The target is a bacterial glycine cleavage system transcriptional repressor.

Target sequence: MTNFLVVTAMGLDRPGLVSKLARLASDCDCDIVDSRMALFGNEFTLIMMLSGSWASITKIESLLPSLSVELELMTVMKRTSKHTPQNYLSRLEVRFTGKDQRGTMKRITQFLADRSLDLAAVRSFSEELENGEQTQTISLTINIPEKVELEKLEKSIYQLSEEMALDCTIRRMEGTTSRNDRG

Starting minibinder sequence: SKREKLYERFERFYKRLLMMLREYRGDPDFAKIIKEAIEALKEKFKKEFGDYAADKFFKELDKLLQ

The two are predicted to dock like this:
Amino acid sequence: MTNFLVVTAMGLDRPGLVSKLARLASDCDCDIVDSRMALFGNEFTLIMMLSGSWASITKIESLLPSLSVELELMTVMKRTSKHTPQNYLSRLEVRFTGKDQRGTMKRITQFLADRSLDLAAVRSFSEELENGEQTQTISLTINIPEKVELEKLEKSIYQLSEEMALDCTIRRMEGTTSRNDRG
Amino acid sequence: SKREKLYERFERFYKRLLMMLREYRGDPDFAKIIKEAIEALKEKFKKEFGDYAADKFFKELDKLLQ
């Protein structure tokens, strides 16, 4: 039986914050069903809907408080019923890879907000090299409304990656239909 | 004080969630998720400071934010 949890976090924007939250969800065998982020100055607010087994969700509920202290986040959680996603014709999987640096997620979230685009999923991991440099891979799934021209959006995403000095790959994916399963 | 700092954090969090709710009014499914986040924030406040303090705190904030 699939259970759902809304996780909401607020705190200062720091490198690796979103990746660590996404890592917790993955480690607990949970999926991010929907998520949105807003930036206000140097602070962010993240709202994520997670899905998983009862045990998986219970595990997140037990571990998130400790992670919140470590990351200096204020978090709240609420179990909920599934929300049906909006209809989208397609999804883009966007992967950024490169040096983990301050403000990367801020740039990404501002880019999405400017274009009224929503994250369907985010996955991230960081690795510290022996020379002390951190590298990060951020994988985003973006739900694409019918009215958005994919080629134009993809060009803008590549431009963003250049501005961030990150490598970027984009893959077009079948969208989630609402009509039932999607819808 | 620690209490005053916590109240300020709750106030900021509430204001941010209300701003997000306004921004996402055109997405009713996600707006519902934001409303649940707001209710969770209120429940956290009640658990920390009690029902009376929570009713007063959020009622006063709602008046200020009108």

Nothing here is measured in the lab: every structure and every effect on binding is a computational prediction.

## Design 1: Met19 to Ala

After the mutation of Met19 to Ala, the binder is predicted to bind as before. Met19, on the binder's first helix, rests against the target's Phe40, and alanine still reaches that ring, so the longer side chain seems dispensable. The starting sequence remains the working design.

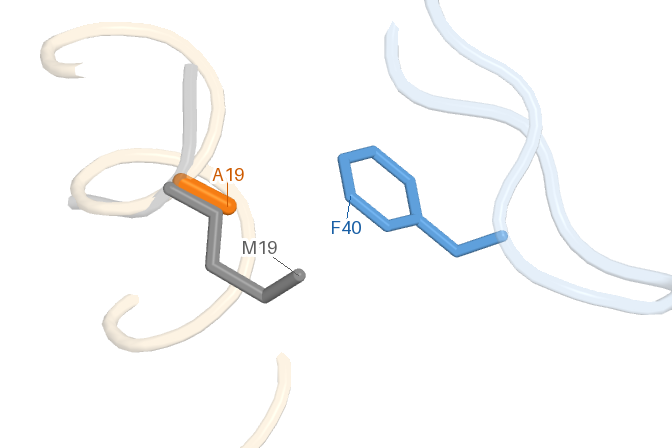
Met19 to Ala beside target Phe40, with the old side chain in gray, the new one in orange and the target in blue. These views use one predicted model apiece and draw its polar contacts as dashes; some don't hold up in repeat predictions, and the text doesn't count them.

## Design 2: Asp29 to Pro

Changing Asp29 to Pro leaves predicted binding unaltered. Asp29, early in the binder's second helix, only grazes the target loop from His83 to Gln86. Proline settles against Pro85 in that loop, but this small nonpolar contact brings no evident benefit, and the mutation is not kept.

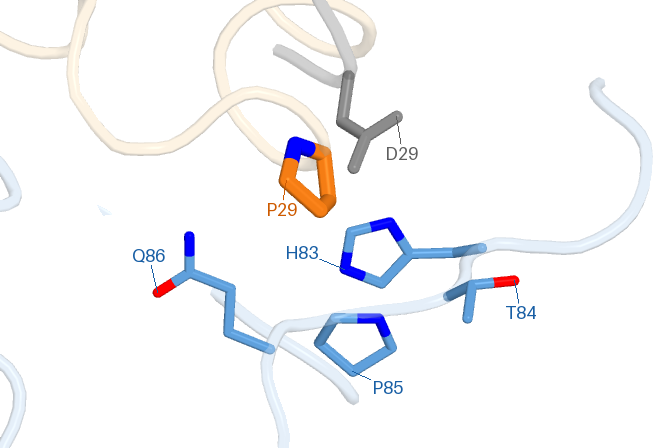
Asp29 to Pro, with target His83, Thr84, Pro85 and Gln86.

## Design 3: Leu41 to Trp and Glu43 to Trp

Together, Leu41 to Trp and Glu43 to Trp make for a worse predicted binder. Both lie on the second helix, where Leu41 brushes the target's Met74 and Val76 and the binder's Glu43 has no consistent partner. The variant cannot be placed reliably on the target. Two bulky rings may be hard to accommodate, but neither can be singled out.

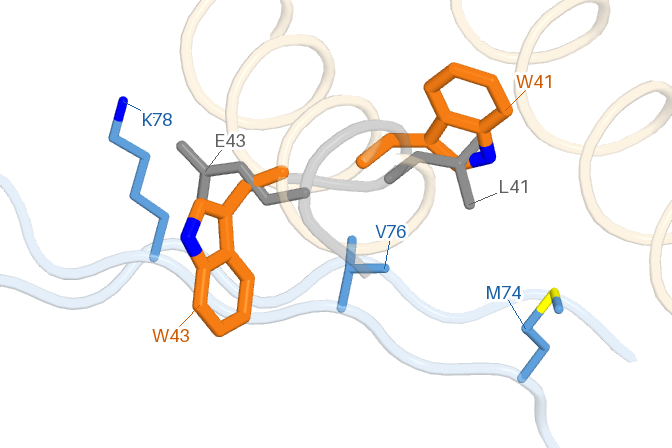
Leu41 to Trp and Glu43 to Trp, with target Met74, Val76 and Lys78.

## Design 4: Asp27 to Trp

The Asp27 to Trp variant, built from the working design, is predicted to be the weaker binder. From the loop between the binder's helices, Asp27 forms a salt bridge with target Arg36 and a hydrogen bond to target Gln86. With tryptophan the binding mode becomes uncertain, plausibly because a large neutral ring cannot replace the charge pairing.

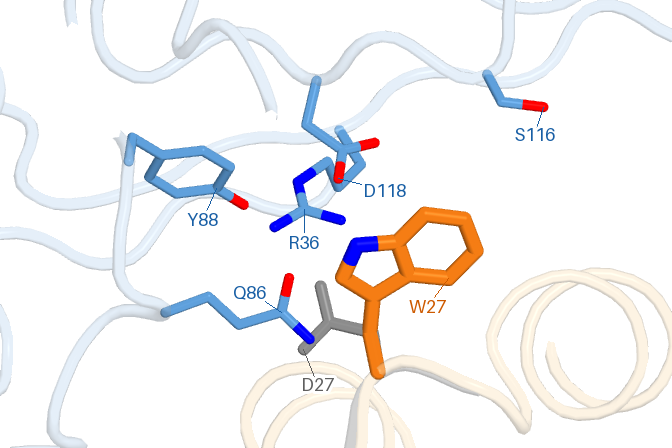
Asp27 to Trp overlaid on the earlier pose, with target residues including Arg36, Gln86 and Asp118.

## Design 5: Arg16 to Val and Leu41 to Lys

Consider Arg16 to Val with Leu41 to Lys. Relative to the working design, predicted affinity is sharply lowered. Arg16, on the first helix, lies against target Phe40, and no dependable arrangement emerges for the variant. Valine may be too short to reach that ring, and lysine puts a charge near the target's nonpolar Met74 and Val76. Either or both could be responsible.

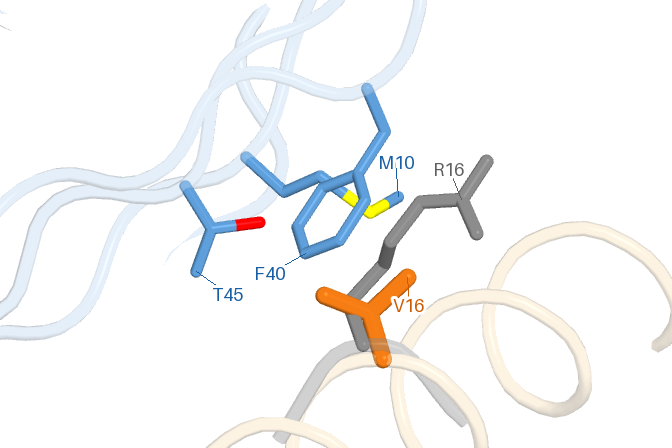
Arg16 to Val overlaid on the earlier pose, with target Met10, Phe40 and Thr45.

## Design 6: Ile33 to Gln and Leu41 to Met

After Ile33 to Gln and Leu41 to Met, the binder is predicted to bind far more loosely. Ile33, on the second helix, nestles against the target's Val6, Met49 and His83. A polar amide would seem a poor match for that largely greasy patch, but the variant's contacts are unresolved, and the effect of the binder's Met41 cannot be separated out.

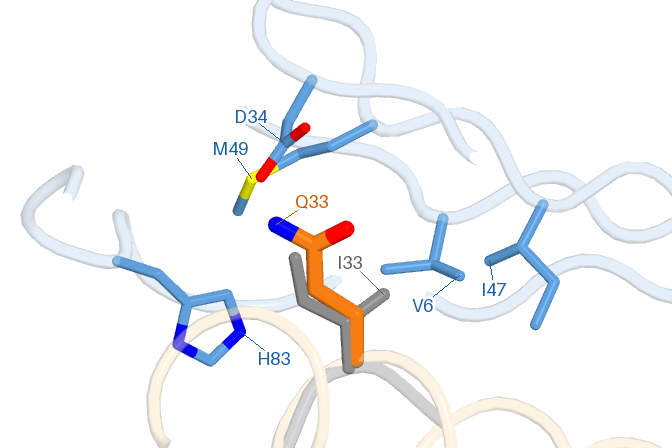
Ile33 to Gln overlaid on the earlier pose, with target residues including Val6, Met49 and His83.

## Design 7: Arg9 to Lys

Mutating Arg9 to Lys produces essentially unaltered binding in the prediction. Arg9, on the first helix, leans on target Met74, whereas lysine keeps the charge but only skims target Met10 and Met74. That packing appears to matter little, and the working design keeps its arginine.

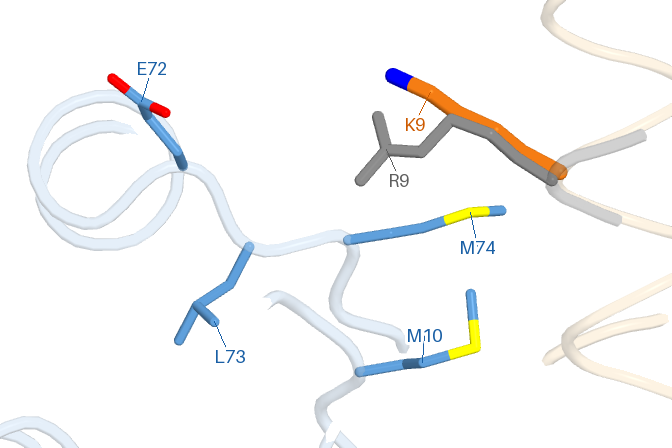
Arg9 to Lys, with target Met10, Glu72, Leu73 and Met74.

## Design 8: Leu41 to Phe

Against the target, Leu41 to Phe makes for an unchanged binder by prediction. Like leucine, the ring makes only glancing contact with target Val76, and the binder's Lys44 slips off target Met74. Position 41 looks peripheral, able to hold a phenyl ring without profiting from it, and leucine stays.

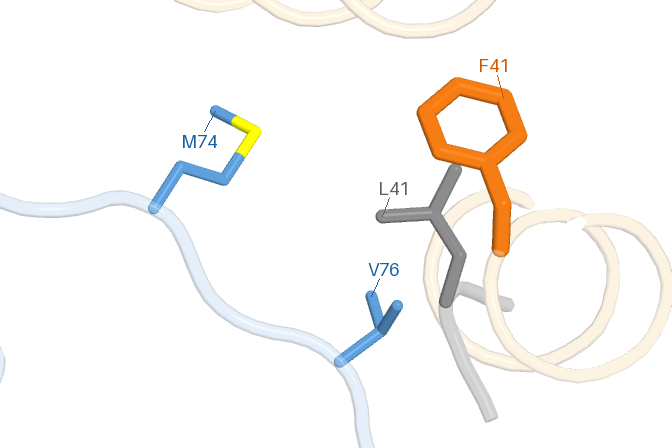
Leu41 to Phe, with target Met74 and Val76.

## Design 9: Phe13 to His and Ala40 to Glu

The variant carrying Phe13 to His and Ala40 to Glu is expected to be much weaker than the working design. Phe13, on the first helix, covers Thr8, Ala9, Met10, Met74 and Val76 on the target's strands, and the binder's Ala40 meets the same Val76 from the second helix. The variant finds no convincing orientation. Both mutations bring polarity to a mostly nonpolar surface, so either might account for the loss.

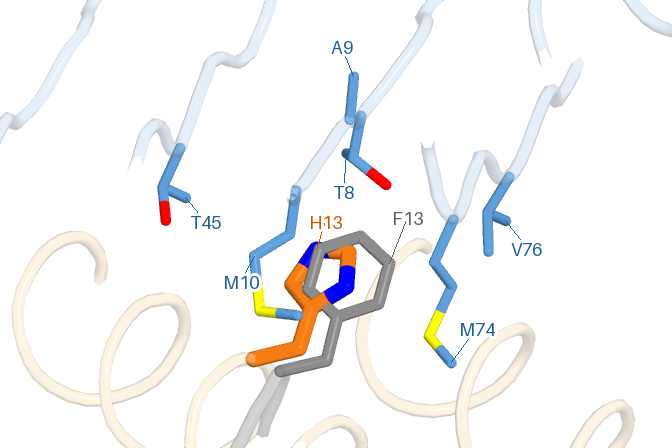
Phe13 to His, with target residues including Thr8, Met10, Met74 and Val76.

## Design 10: Lys32 to Arg

Consider Lys32 to Arg. The binder's computed affinity is raised, and this becomes the working design. Lys32, on the second helix, hardly reaches target His83, and arginine has no stable partner at all. Elsewhere, the binder's Ala40 gains contact with target Lys78, and its Asp27 is no longer close to the like charge of target Asp118. That repulsion also vanishes in designs 1 and 2 without benefit, so the contacts do not clearly explain the gain.

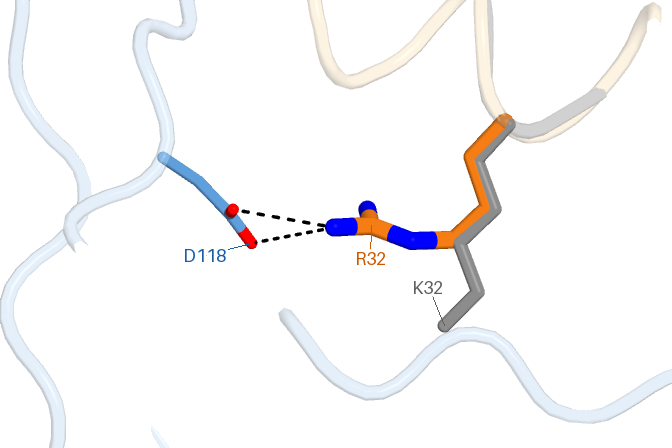
Lys32 to Arg, with target Asp118.

## Design 11: Met20 to Phe

After Met20 to Phe, the binder is expected to bind more loosely. Met20, on the first helix, sits among the target's Arg36, Ala38, Thr45 and Ile47. Phenylalanine touches all of these and target Met37 as well, so lost contacts are not the explanation. Perhaps a flexible chain follows this surface better than a rigid ring does.

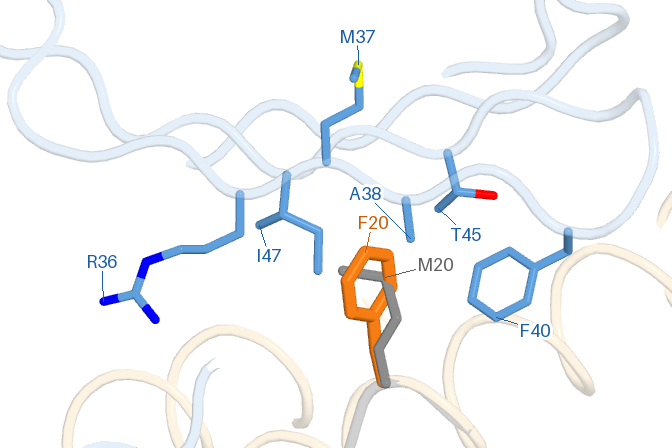
Met20 to Phe, with target Arg36, Met37, Ala38, Phe40, Thr45 and Ile47.

## Design 12: Phe30 to Leu

What Phe30 to Leu produces is weaker predicted binding. From the second helix, Phe30 spans the target's Asp34, Ser35, Arg36 and Ile47, of which leucine retains only Arg36. The binder also loses Leu17 against target Ile47, Ala40 against target Lys78, and the salt bridge from Asp27 to target Arg36. The broad ring probably helps seat the surrounding interface.

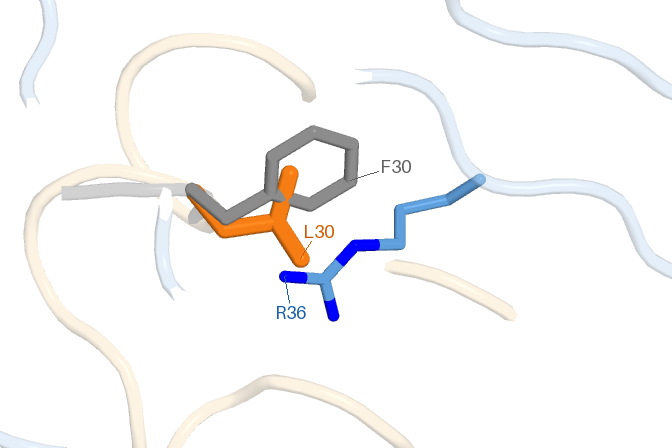
Phe30 to Leu, with target Arg36.

## Design 13: Ala40 to Gly

Ala40 to Gly makes for a better predicted binder, and it joins Arg32 in the working design. Alanine presses on the target's Val76 and Lys78, while glycine only skims that strand. The binder's Glu43 now lies against target Lys78 and forms a salt bridge with it, although its Lys44 leaves target Val76. Glycine usually costs helix stability, but removing the methyl group may let this helix settle where the charges can pair.

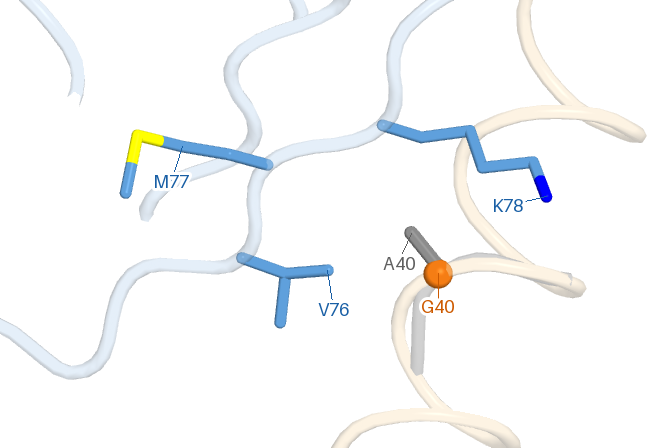
Ala40 to Gly, with target Val76, Met77 and Lys78.

## Design 14: Phe13 to Trp

Built from the updated working design, the Phe13 to Trp variant is predicted to be the weaker binder by far. Tryptophan holds on to the target's Met10 and Met74 but gives up Thr8, Ala9 and Val76. The binder's Phe10 and Ala37 also part from target Met74 and Thr8, respectively, and a new hydrogen bond from its Arg32 to target Thr84 does not compensate. The indole seems too large to sit down against the strands.

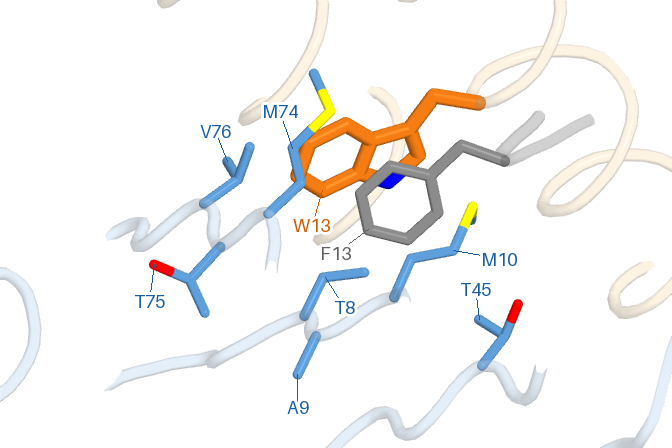
Phe13 to Trp, with target residues including Thr8, Ala9, Met10, Met74 and Val76.

## Design 15: Ile33 to Trp

Take Ile33 to Trp. Relative to the working design, modelled affinity is lowered. Isoleucine contacts the target's Val6 and Met49, whereas tryptophan keeps Met49 and trades Val6 for target Asp34. Exchanging a nonpolar neighbor for a carboxylate is probably a poor bargain for a large hydrophobic ring.

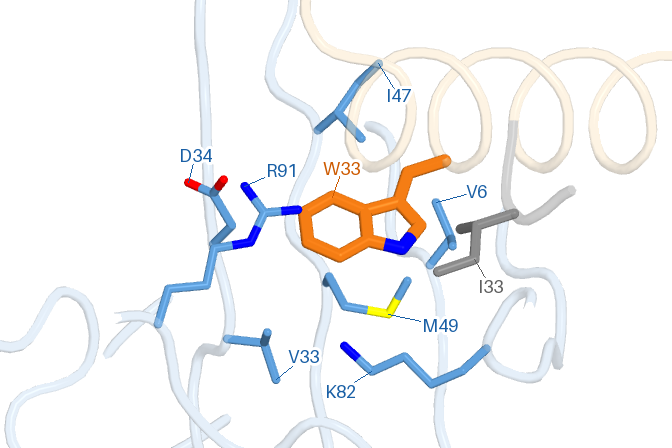
Ile33 to Trp, with target residues including Val6, Asp34 and Met49.

## Design 16: Phe13 to Met

After Phe13 to Met, the binder is predicted to bind much more tightly, and the mutation is carried forward. Methionine keeps the target's Thr8, Met10, Met74 and Val76 while dropping Ala9, and the binder's Ala37 loses target Thr8. With no new partner to explain the gain, the likely cause is quality of fit: a slim, flexible, nonpolar chain may mold to this patch better than either phenylalanine or tryptophan.

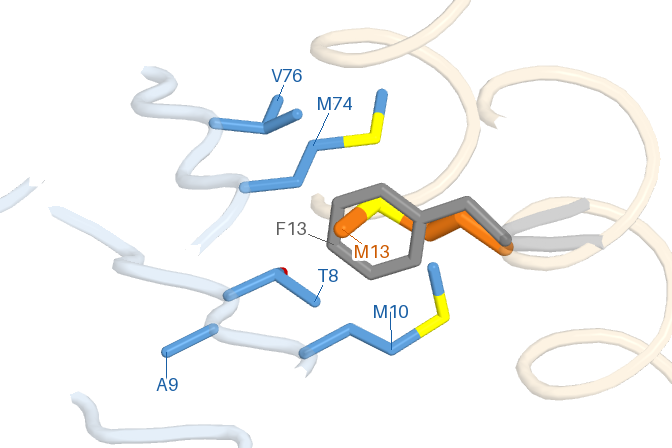
Phe13 to Met, with target Thr8, Ala9, Met10, Met74 and Val76.

## Design 17: Gly40 to Glu

Changing Gly40 to Glu produces far weaker predicted binding. Glycine lies lightly over the target's Val76, Met77 and Lys78, and with glutamate the complex is no longer well defined, despite the nearby positive charge. Since glycine is also predicted to outperform alanine, there is probably little room here. Glutamate may likewise have contributed to the loss in design 9, though on a different background.

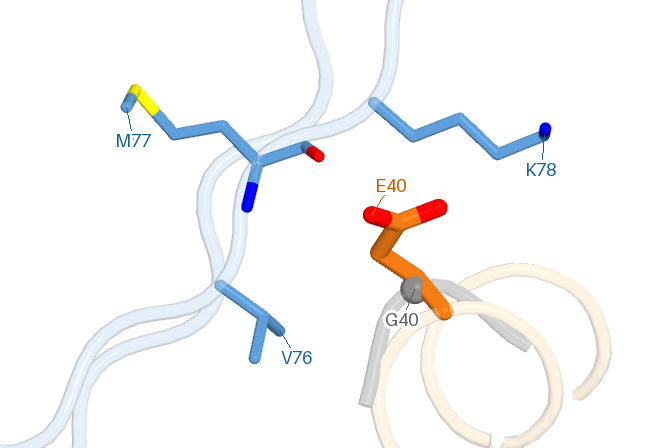
Gly40 to Glu, with target Val76, Met77 and Lys78.

## Design 18: Arg12 to Val and Arg16 to His

Arg12 to Val and Arg16 to His make for a better predicted binder, and both are kept. In the working design, each of these first-helix arginines forms a salt bridge with the target's Glu43. Val12 preserves the packing against target Met10, while His16 keeps target Phe40, adds target Met10 and Thr45, and hydrogen bonds to that threonine. The binder's Arg9 leaves target Met74 and takes over the pairing with target Glu43. Closer packing with the charge still satisfied could explain the gain, but neither mutation can be credited alone.

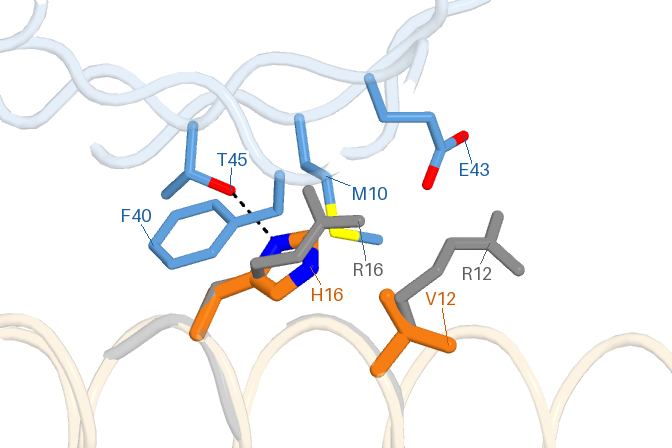
Arg12 to Val and Arg16 to His, with target Met10, Phe40, Glu43 and Thr45.

## The final design

The best design overall carries Arg12 to Val, Phe13 to Met, Arg16 to His, Lys32 to Arg and Ala40 to Gly. It is predicted to bind far better than the starting design, through a confidently modelled interface.

Final sequence: SKREKLYERFEVMYKHLLMMLREYRGDPDFARIIKEAIEGLKEKFKKEFGDYAADKFFKELDKLLQ

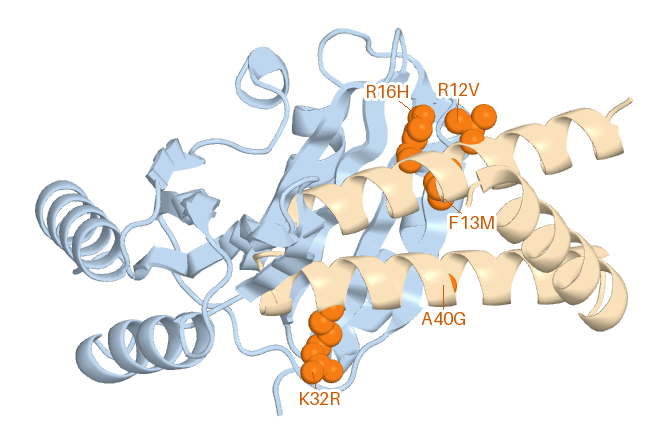
The whole final complex, with the target in pale blue, the binder in pale orange and the side chains that differ from the start as orange spheres.

## What this target wants

The predictions favor two helices laying well-fitted nonpolar side chains across the target's strands. On the first helix, methionine is preferred at position 13, over target Thr8, Met10, Met74 and Val76, and at position 20, over target Ala38, Thr45 and Ile47. Valine at 12 and histidine at 16 are favored as a pair, covering target Met10 and offering a hydrogen bond to target Thr45. On the second helix, position 30 does better with a broad aromatic ring against target Arg36 and Ile47, position 33 with a compact hydrophobe against target Val6 and Met49, and position 40 with glycine.

Around this core, the favored design pairs binder Arg9 with target Glu43, binder Asp27 with target Arg36, and binder Glu43 with target Lys78. Arginine is preferred at binder position 32 for no obvious structural reason, while positions 9, 19, 29 and 41 tolerate the single mutations tried.

The predictions argue against tryptophan at binder positions 13, 27 and 33, phenylalanine at 20, leucine at 30 and glutamate at 40. On this surface they reward a side chain's fit more than its bulk.